A binder for the cupin from Bifidobacterium breve faces a chemically mixed site, with many acidic side chains and a few hydrophobic and basic ones spread over strands and loops. Covering such a surface strips water from polar groups, which then need new partners. Here the binder is a nanobody. Everything said about its structures and binding comes from computational prediction, not measurement.

Target sequence: MPVSPIISRYDGEGLQAGYRNDKWVVCIKNWKPDNDLDGLKHLEIHHQTDEQFILISGKAILITAEITEDNGFDLKLTKLEPGVLYTVPVDGWFFTILEKETKMMIIQDSGCTAENSEYRDLNEAELNLIRAQTRELFS

Starting nanobody: QVQLVESGGGLVQVGGSLRLSCVVSGSTSSLGRYGWYRQAPGKRREMVADIKSNGRTEYAGSVKGRFTISRDNAKKTSYLQMNNVKPEDTGVYYCRLLSRGAYWGQGTQVTVSS

Predicted starting complex, target first:
């Protein structure tokens, strides 16, 4: 018999691993409250993986940041285009904002864990800037 | 609370070698990426080399093939091996750690003499 494909589907909230091996994990990511513009709290960083983002449907913003000399964030917002590959390199700060009904694929090293990842809260000025730019980009 | 101390600078002849060290003291929950930067008199500070948490490296074009950045995570230390040095490599060399915040060392002088 020929080999049949392994098939994974997920239509729930948030992130679910669809396929994992010893090297990489491919996740299905849907909207969840933390990725809503109103629910935005922090950026995250992974110390053991690049992270790949592929928008399948809907609308999403990829937030990236560098730490400034005064320990703030220098933020950049990128509106994702469907079918385009976006990569945040290891040790890069990022987060995503999704509209409801958005679906993405996420690829990362299977060695990524909570222990080698961190979060950092955004302050009110950073949140206001992100909200304003996101509304503009989604208009 | 996080401090970076560079060492290993000094006088080196053109074509020679020098190894710089950067030791991190204090605590963060995990190490981020190290960068080595340099500043010549009257010039802006420029990136020389970068090493990410997973060991992946990047180099300025002017030093690629001559300098090697490395890290020893158990010792919370980054190294910059400088080989075949040139007069334009003269300057103050700074270590940078990017983790939850950005941290700089005080710098160590490297002087390349003919």
């Amino acid at each position: 018999m020929p080999v049949s494909p392994i098939i994974s589907r997920y239509d729930g909230e948030g992130l679910q691993a669809g396929y994992r091996n010893d090297k990489w994990v491919v996740c299905i990511k849907n909207w969840k409250p933390d990725n809503d513009l109103d629910g935005l709290k922090h950026l995250e960083i992974h110390h053991q993986t690049d992270e790949q983002f592929i928008l399948i449907s809907g609308k999403a913003i990829l937030i990236t940041a560098e730490i400034t000399e005064d320990n703030g964030f220098d933020l950049k917002l990128t509106k994702l285009e469907p079918g385009v590959l976006y990569t945040v390199p290891v040790d890069g700060w990022f987060f995503t904002i999704l509209e409801k009904e958005t679906k993405m694929m996420i690829i990362q090293d299977s060695g990524c864990t909570a222990e080698n990842s961190e979060y950092r809260d955004l302050n009110e000025a950073e949140l206001n800037l992100i909200r304003a730019q996101t509304r503009e980009l989604f208009s | 609370q996080v401090q970076l101390v560079e060492s290993g600078g000094g006088l080196v002849q053109v074509g020679g070698s020098l190894r710089l060290s950067c030791v991190v003291s204090g605590s963060t929950s995990s190490l981020g990426r190290y960068g080595w930067y340099r500043q010549a008199p009257g010039k802006r500070r420029e990136m020389v080399a970068d090493i990410k948490s997973n060991g992946r490296t990047e180099y300025a074009g002017s030093v690629k093939g001559r300098f090697t950045i490395s890290r020893d995570n158990a010792k919370k230390t980054s190294y910059l091996q400088m080989n075949n040095v040139k007069p334009e490599d003269t300057g103050v060399y700074y270590c940078r750690l990017l983790s939850r915040g950005a941290y700089w060392g005080q710098g160590t002088q490297v002087t390349v003499s003919s």

Numbering runs sequentially along each chain, not by an antibody scheme, and residues are the nanobody's unless marked as the target's. At the start, R33, R56, R96 and R100 form salt bridges with target E66, D50, E69 and E118, respectively. Each variant is built on, and compared with, the baseline, meaning the best design so far.

We begin with L31T+K52A. L31 in CDR1 only grazes target H47, while K52 in CDR2 rests against target V90. The variant is predicted to bind far worse, and the baseline stays. No reliable pose emerges, so lost packing on target V90 is only a possible reason.

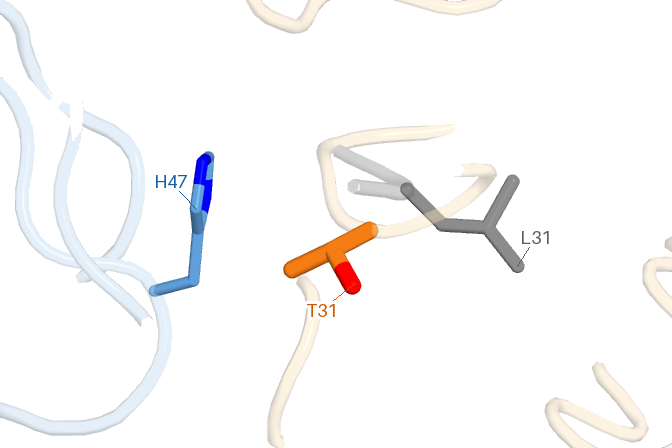
L31T near target H47, with the old side chain gray, the new one orange and target residues blue. Throughout, dashed lines are the polar contacts of just the one model drawn; the text counts only contacts that most of the models share.

In N54T+A102V, the original N54 lies against target V90, and A102 in CDR3 hydrogen-bonds through its backbone to target N71. This pair is less likely to bind, by the model, and is dropped. T54 touches target Q48 and V90, while V102 meets target I67 but lacks the backbone bond. That loss may outweigh the packing, though neither swap is tested alone.

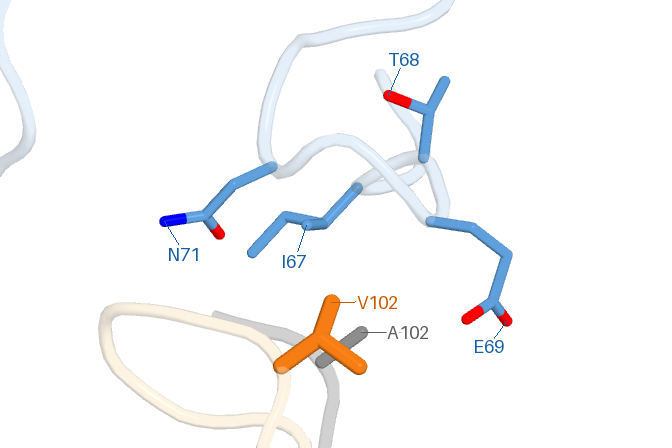
A102V beside target I67, T68, E69 and N71.

L31G+R100Y removes the leucine that grazes target H47 and replaces an arginine bonded to target E118, Y119 and R120. The swaps are predicted to improve binding and enter the baseline. Y100 gives up the salt bridge and the bond to target Y119, but keeps its backbone bond to target R120 and now lies against that residue. G32 gains a backbone hydrogen bond to target H47. Plausibly, glycine lets CDR1 settle closer while the aromatic ring suits the target's arginine.

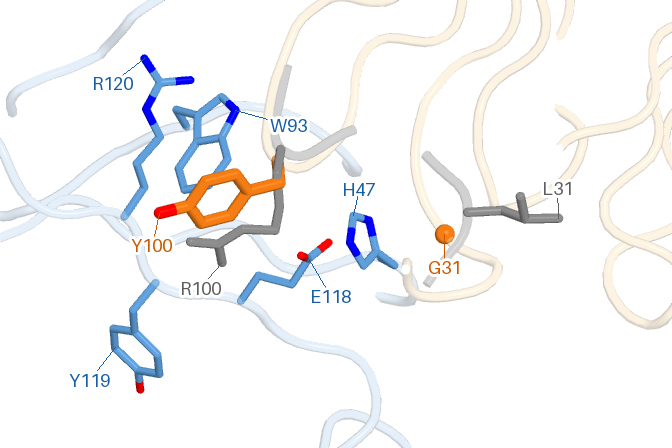
R100Y and L31G with target H47, W93, E118, Y119 and R120.

G32F+R96S changes the glycine now bonded to target H47 and the arginine paired with target E69. By the model, the result is far less likely to bind, so it is set aside. It has no dependable pose. A ring may not fit where glycine sat, but there are no contacts to confirm this.

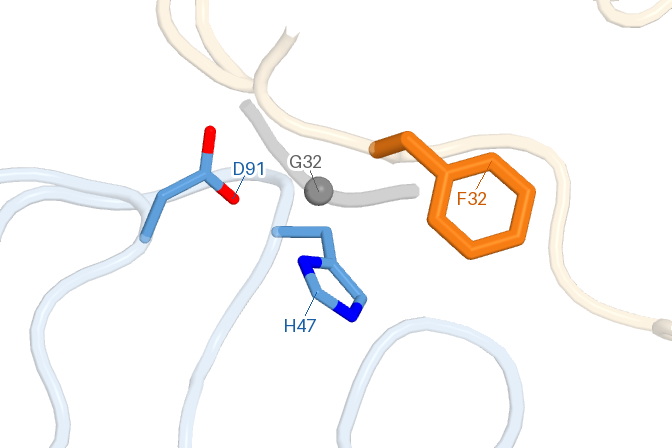
G32F, laid onto the earlier design's pose, near target H47 and D91.

Consider S29N+A102L. S29 only brushes target H47 and E118, while A102 touches target I67 and bonds to target N71. This variant is predicted to bind better and becomes the baseline. N29 hydrogen-bonds to the backbone of target E115 and leans on target E118. L102 keeps the backbone bond and lies against target E69, which loses its salbridge partner R96. The longer side chains seem to gain enough contact to cover that loss.

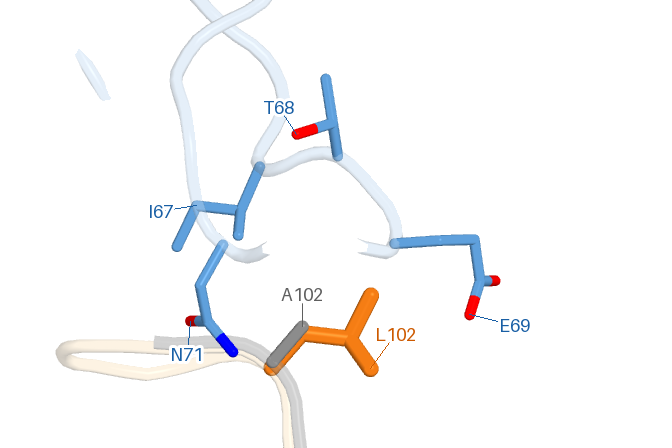
A102L with target I67, T68, E69 and N71.

G32L+L102V alters two residues with backbone bonds, G32 to target H47 and L102 to target N71; L102 also touches target E69. The pair is predicted to be very harmful and is not kept. V102 holds its bond and shifts to target I67, but L32 has no stable contact. Although W104 gains packing on target E69, Y100 no longer rests on target R120, and a backbone bond from S99 to target W93 disappears. Bulk at position 32 may be displacing CDR3 as well as CDR1.

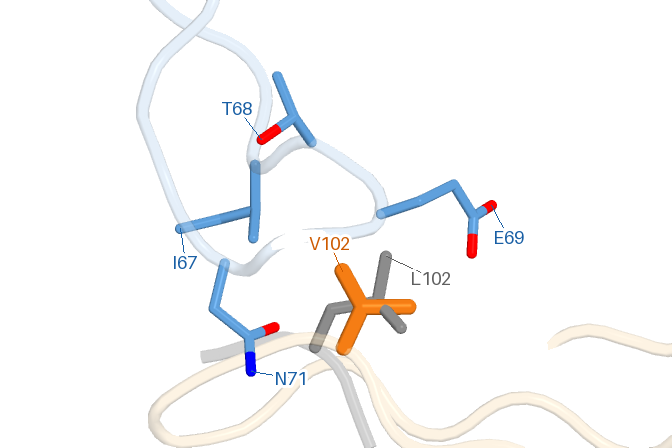
L102V beside target I67, T68, E69 and N71.

In T28I+G101Y, T28 starts with no lasting target contact, and G101 only skims target I67, N71 and R120. The combination is predicted to be helpful and is carried forward. I28 remains without a partner, whereas Y101 settles against target N71 and R120. The ring probably fills unused space, although an indirect effect of I28 cannot be excluded.

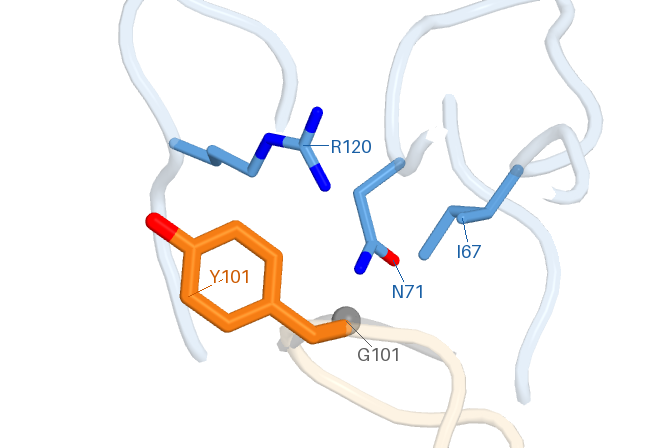
G101Y among target I67, N71 and R120.

Y100M+Y101F replaces both tyrosines that rest on target R120, the second also touching target N71. The swaps are predicted to be harmless, with about the same binding, and the baseline is unchanged. M100 retains the backbone bond and touches target W93, E118, Y119 and R120, while F101 keeps the tyrosine's contacts. Neither hydroxyl seems essential, and the broader packing brings no evident gain.

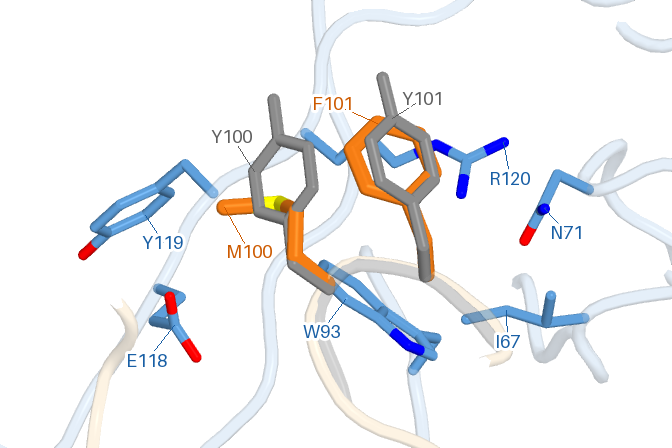
Y100M and Y101F with target I67, N71, W93, E118, Y119 and R120.

G32A+L102F adds a methyl to the glycine bonded to target H47 and replaces the leucine on target E69. This is predicted to impair binding, and neither swap stays. F102 spreads over target I67, T68 and E69 with its backbone bond intact, but A32 loses hold of target H47. S99 releases target W93, Y101 leaves target R120, and N29 moves its hydrogen bond from target E115 to E118. Even a methyl may be too much at position 32, though the larger ring could share the blame.

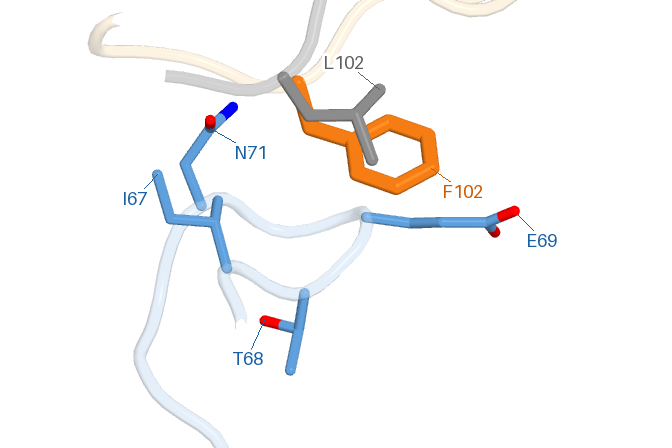
L102F with target I67, T68, E69 and N71.

With N29D+Y100I, the outgoing residues are the asparagine bonded to the backbone of target E115 and the tyrosine on target R120. Binding is predicted to be far worse, so the baseline holds. I100 still bonds to target R120 and packs there and on target E118. D29, however, finds no steady partner, and the backbone bonds of G32 and S99 are lost. Aspartate's side chain cannot donate a hydrogen bond as the amide can, and target E115 and E118 probably repel it.

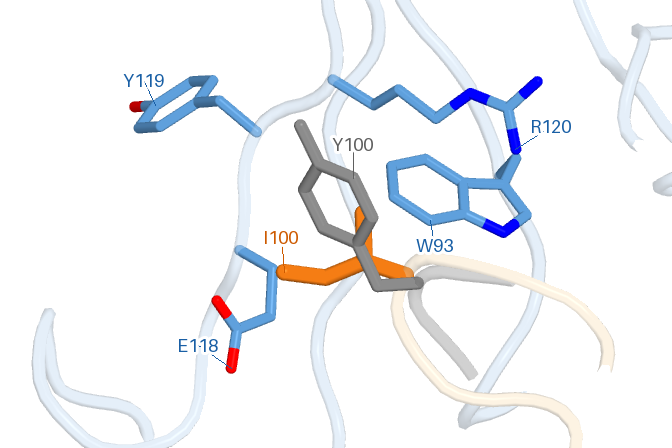
Y100I near target W93, E118, Y119 and R120.

S53H+R56Y lies in CDR2, where S53 touches target H47 and hydrogen-bonds to target D91 through backbone and side chain, and R56 pairs with target D50. The model makes this variant far less likely to bind, and it is discarded. H53 keeps only the contact with target H47, and Y56 has nothing stable. G32 loses its bond, and R33 switches from target E66 to D91. Removing polar partners from two target acids seems to shift the interface.

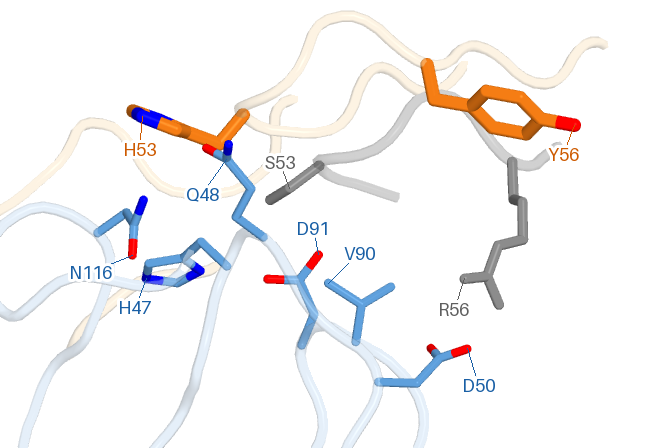
S53H and R56Y with target H47, Q48, D50, V90, D91 and N116.

R56L+S99H exchanges the arginine paired with target D50 and the serine whose backbone bonds to target W93. Together they are predicted to impair binding severely and are left behind. L56 makes no lasting contact, H99 trades the backbone bond for packing on target H47 and E118, and N29 bonds to target E118 instead of E115. The lost charge pair, crowding at position 99, or both could be responsible.

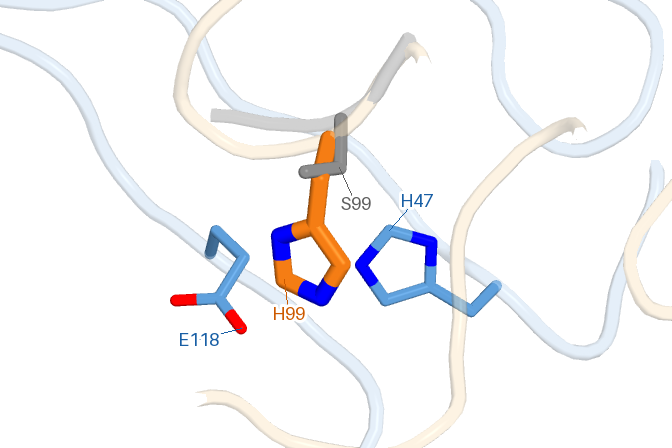
S99H beside target H47 and E118.

Before G32E+K52R, G32 bonds to target H47 and K52 rests on target V90. The variant is predicted to bind much worse and is not adopted. R52 keeps the packing and adds a hydrogen bond to the backbone of target V90, but E32 has no stable contact. N29, R33 and S99 lose their links to target E115, E66 and W93, respectively. A larger, negative residue facing an acidic site is the likelier culprit.

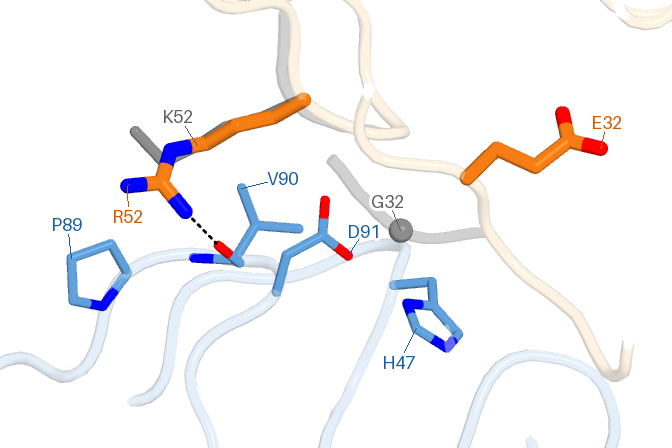
K52R and G32E with target H47, P89, V90 and D91.

S99A+Y101P changes the serine bonded to target W93 and the ring lying on target N71 and R120. The pair is predicted to be very harmful, leaving the baseline in place. No trustworthy pose is available to explain this. Proline removes the ring and restricts the backbone, which could distort CDR3, but the alanine may matter too.

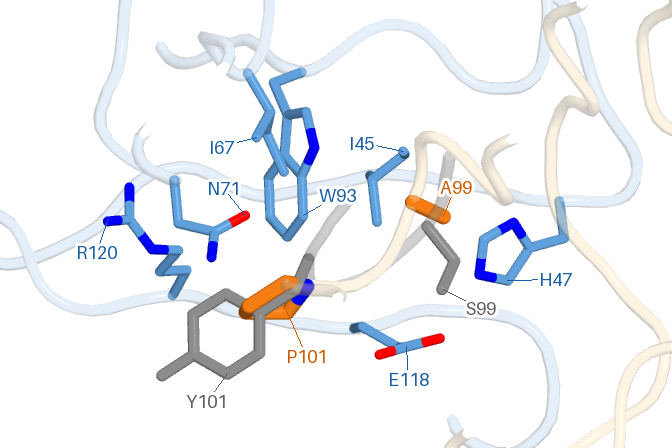
S99A and Y101P with target I45, H47, I67, N71, W93, E118 and R120.

G32R+Y100F replaces the glycine bonded to target H47 and the tyrosine on target R120. This variant is far less likely to bind, by the model, and is dropped. F100 preserves the tyrosine's contacts, whereas R32 finds no steady partner. G31 takes over the bond to target H47, yet N29, S99 and Y101 lose their links to target E115, W93 and R120, respectively. Since neutral, negative and positive replacements for G32 all accompany predicted losses, size or backbone shape probably matters more than charge.

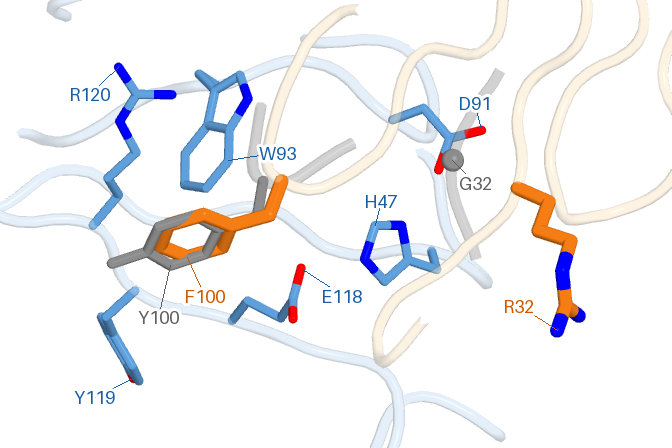
Y100F and G32R with target H47, D91, W93, E118, Y119 and R120.

The best design overall carries T28I+S29N+L31G+R100Y+G101Y+A102L. It is predicted to bind far better than the start, with a confidently modelled interface.

Final nanobody: QVQLVESGGGLVQVGGSLRLSCVVSGSINSGGRYGWYRQAPGKRREMVADIKSNGRTEYAGSVKGRFTISRDNAKKTSYLQMNNVKPEDTGVYYCRLLSYYLYWGQGTQVTVSS

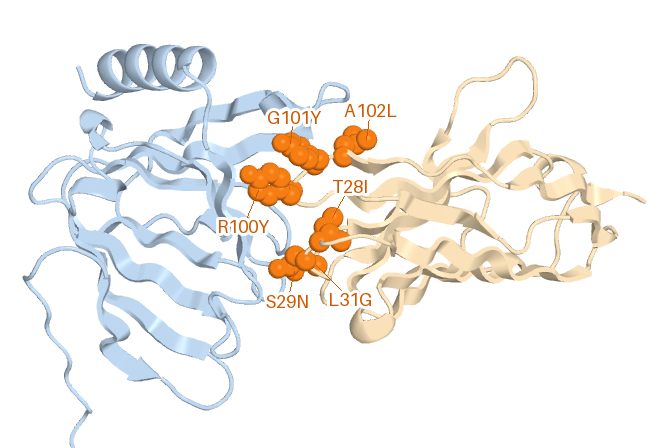
The final complex, with the target pale blue, the binder pale orange and side chains that differ from the start as orange spheres.

For this target, the predictions favor backbone hydrogen bonds from G32, S53, S99, Y100 and L102 to target H47, D91, W93, R120 and N71, respectively, with side chains that leave those bonds undisturbed. In CDR1, that means a neutral hydrogen-bond donor at 29, glycines at 31 and 32, and R33 facing target E66. In CDR2, it means K52 and N54 on target V90, a small polar residue at 53, and a positive charge at 56 for target D50. In CDR3, they favor L98 on target I67, serine at 99, tyrosine or methionine at 100, an aromatic ring at 101 and leucine at 102, with framework W104 bonded to target E69.

They disfavor a side chain at 32, an acid at 29, bulk at 53 or 99, loss of the charge at 56, and proline at 101. Because every swap comes paired with another, these preferences are inferences, best supported for glycine at 32.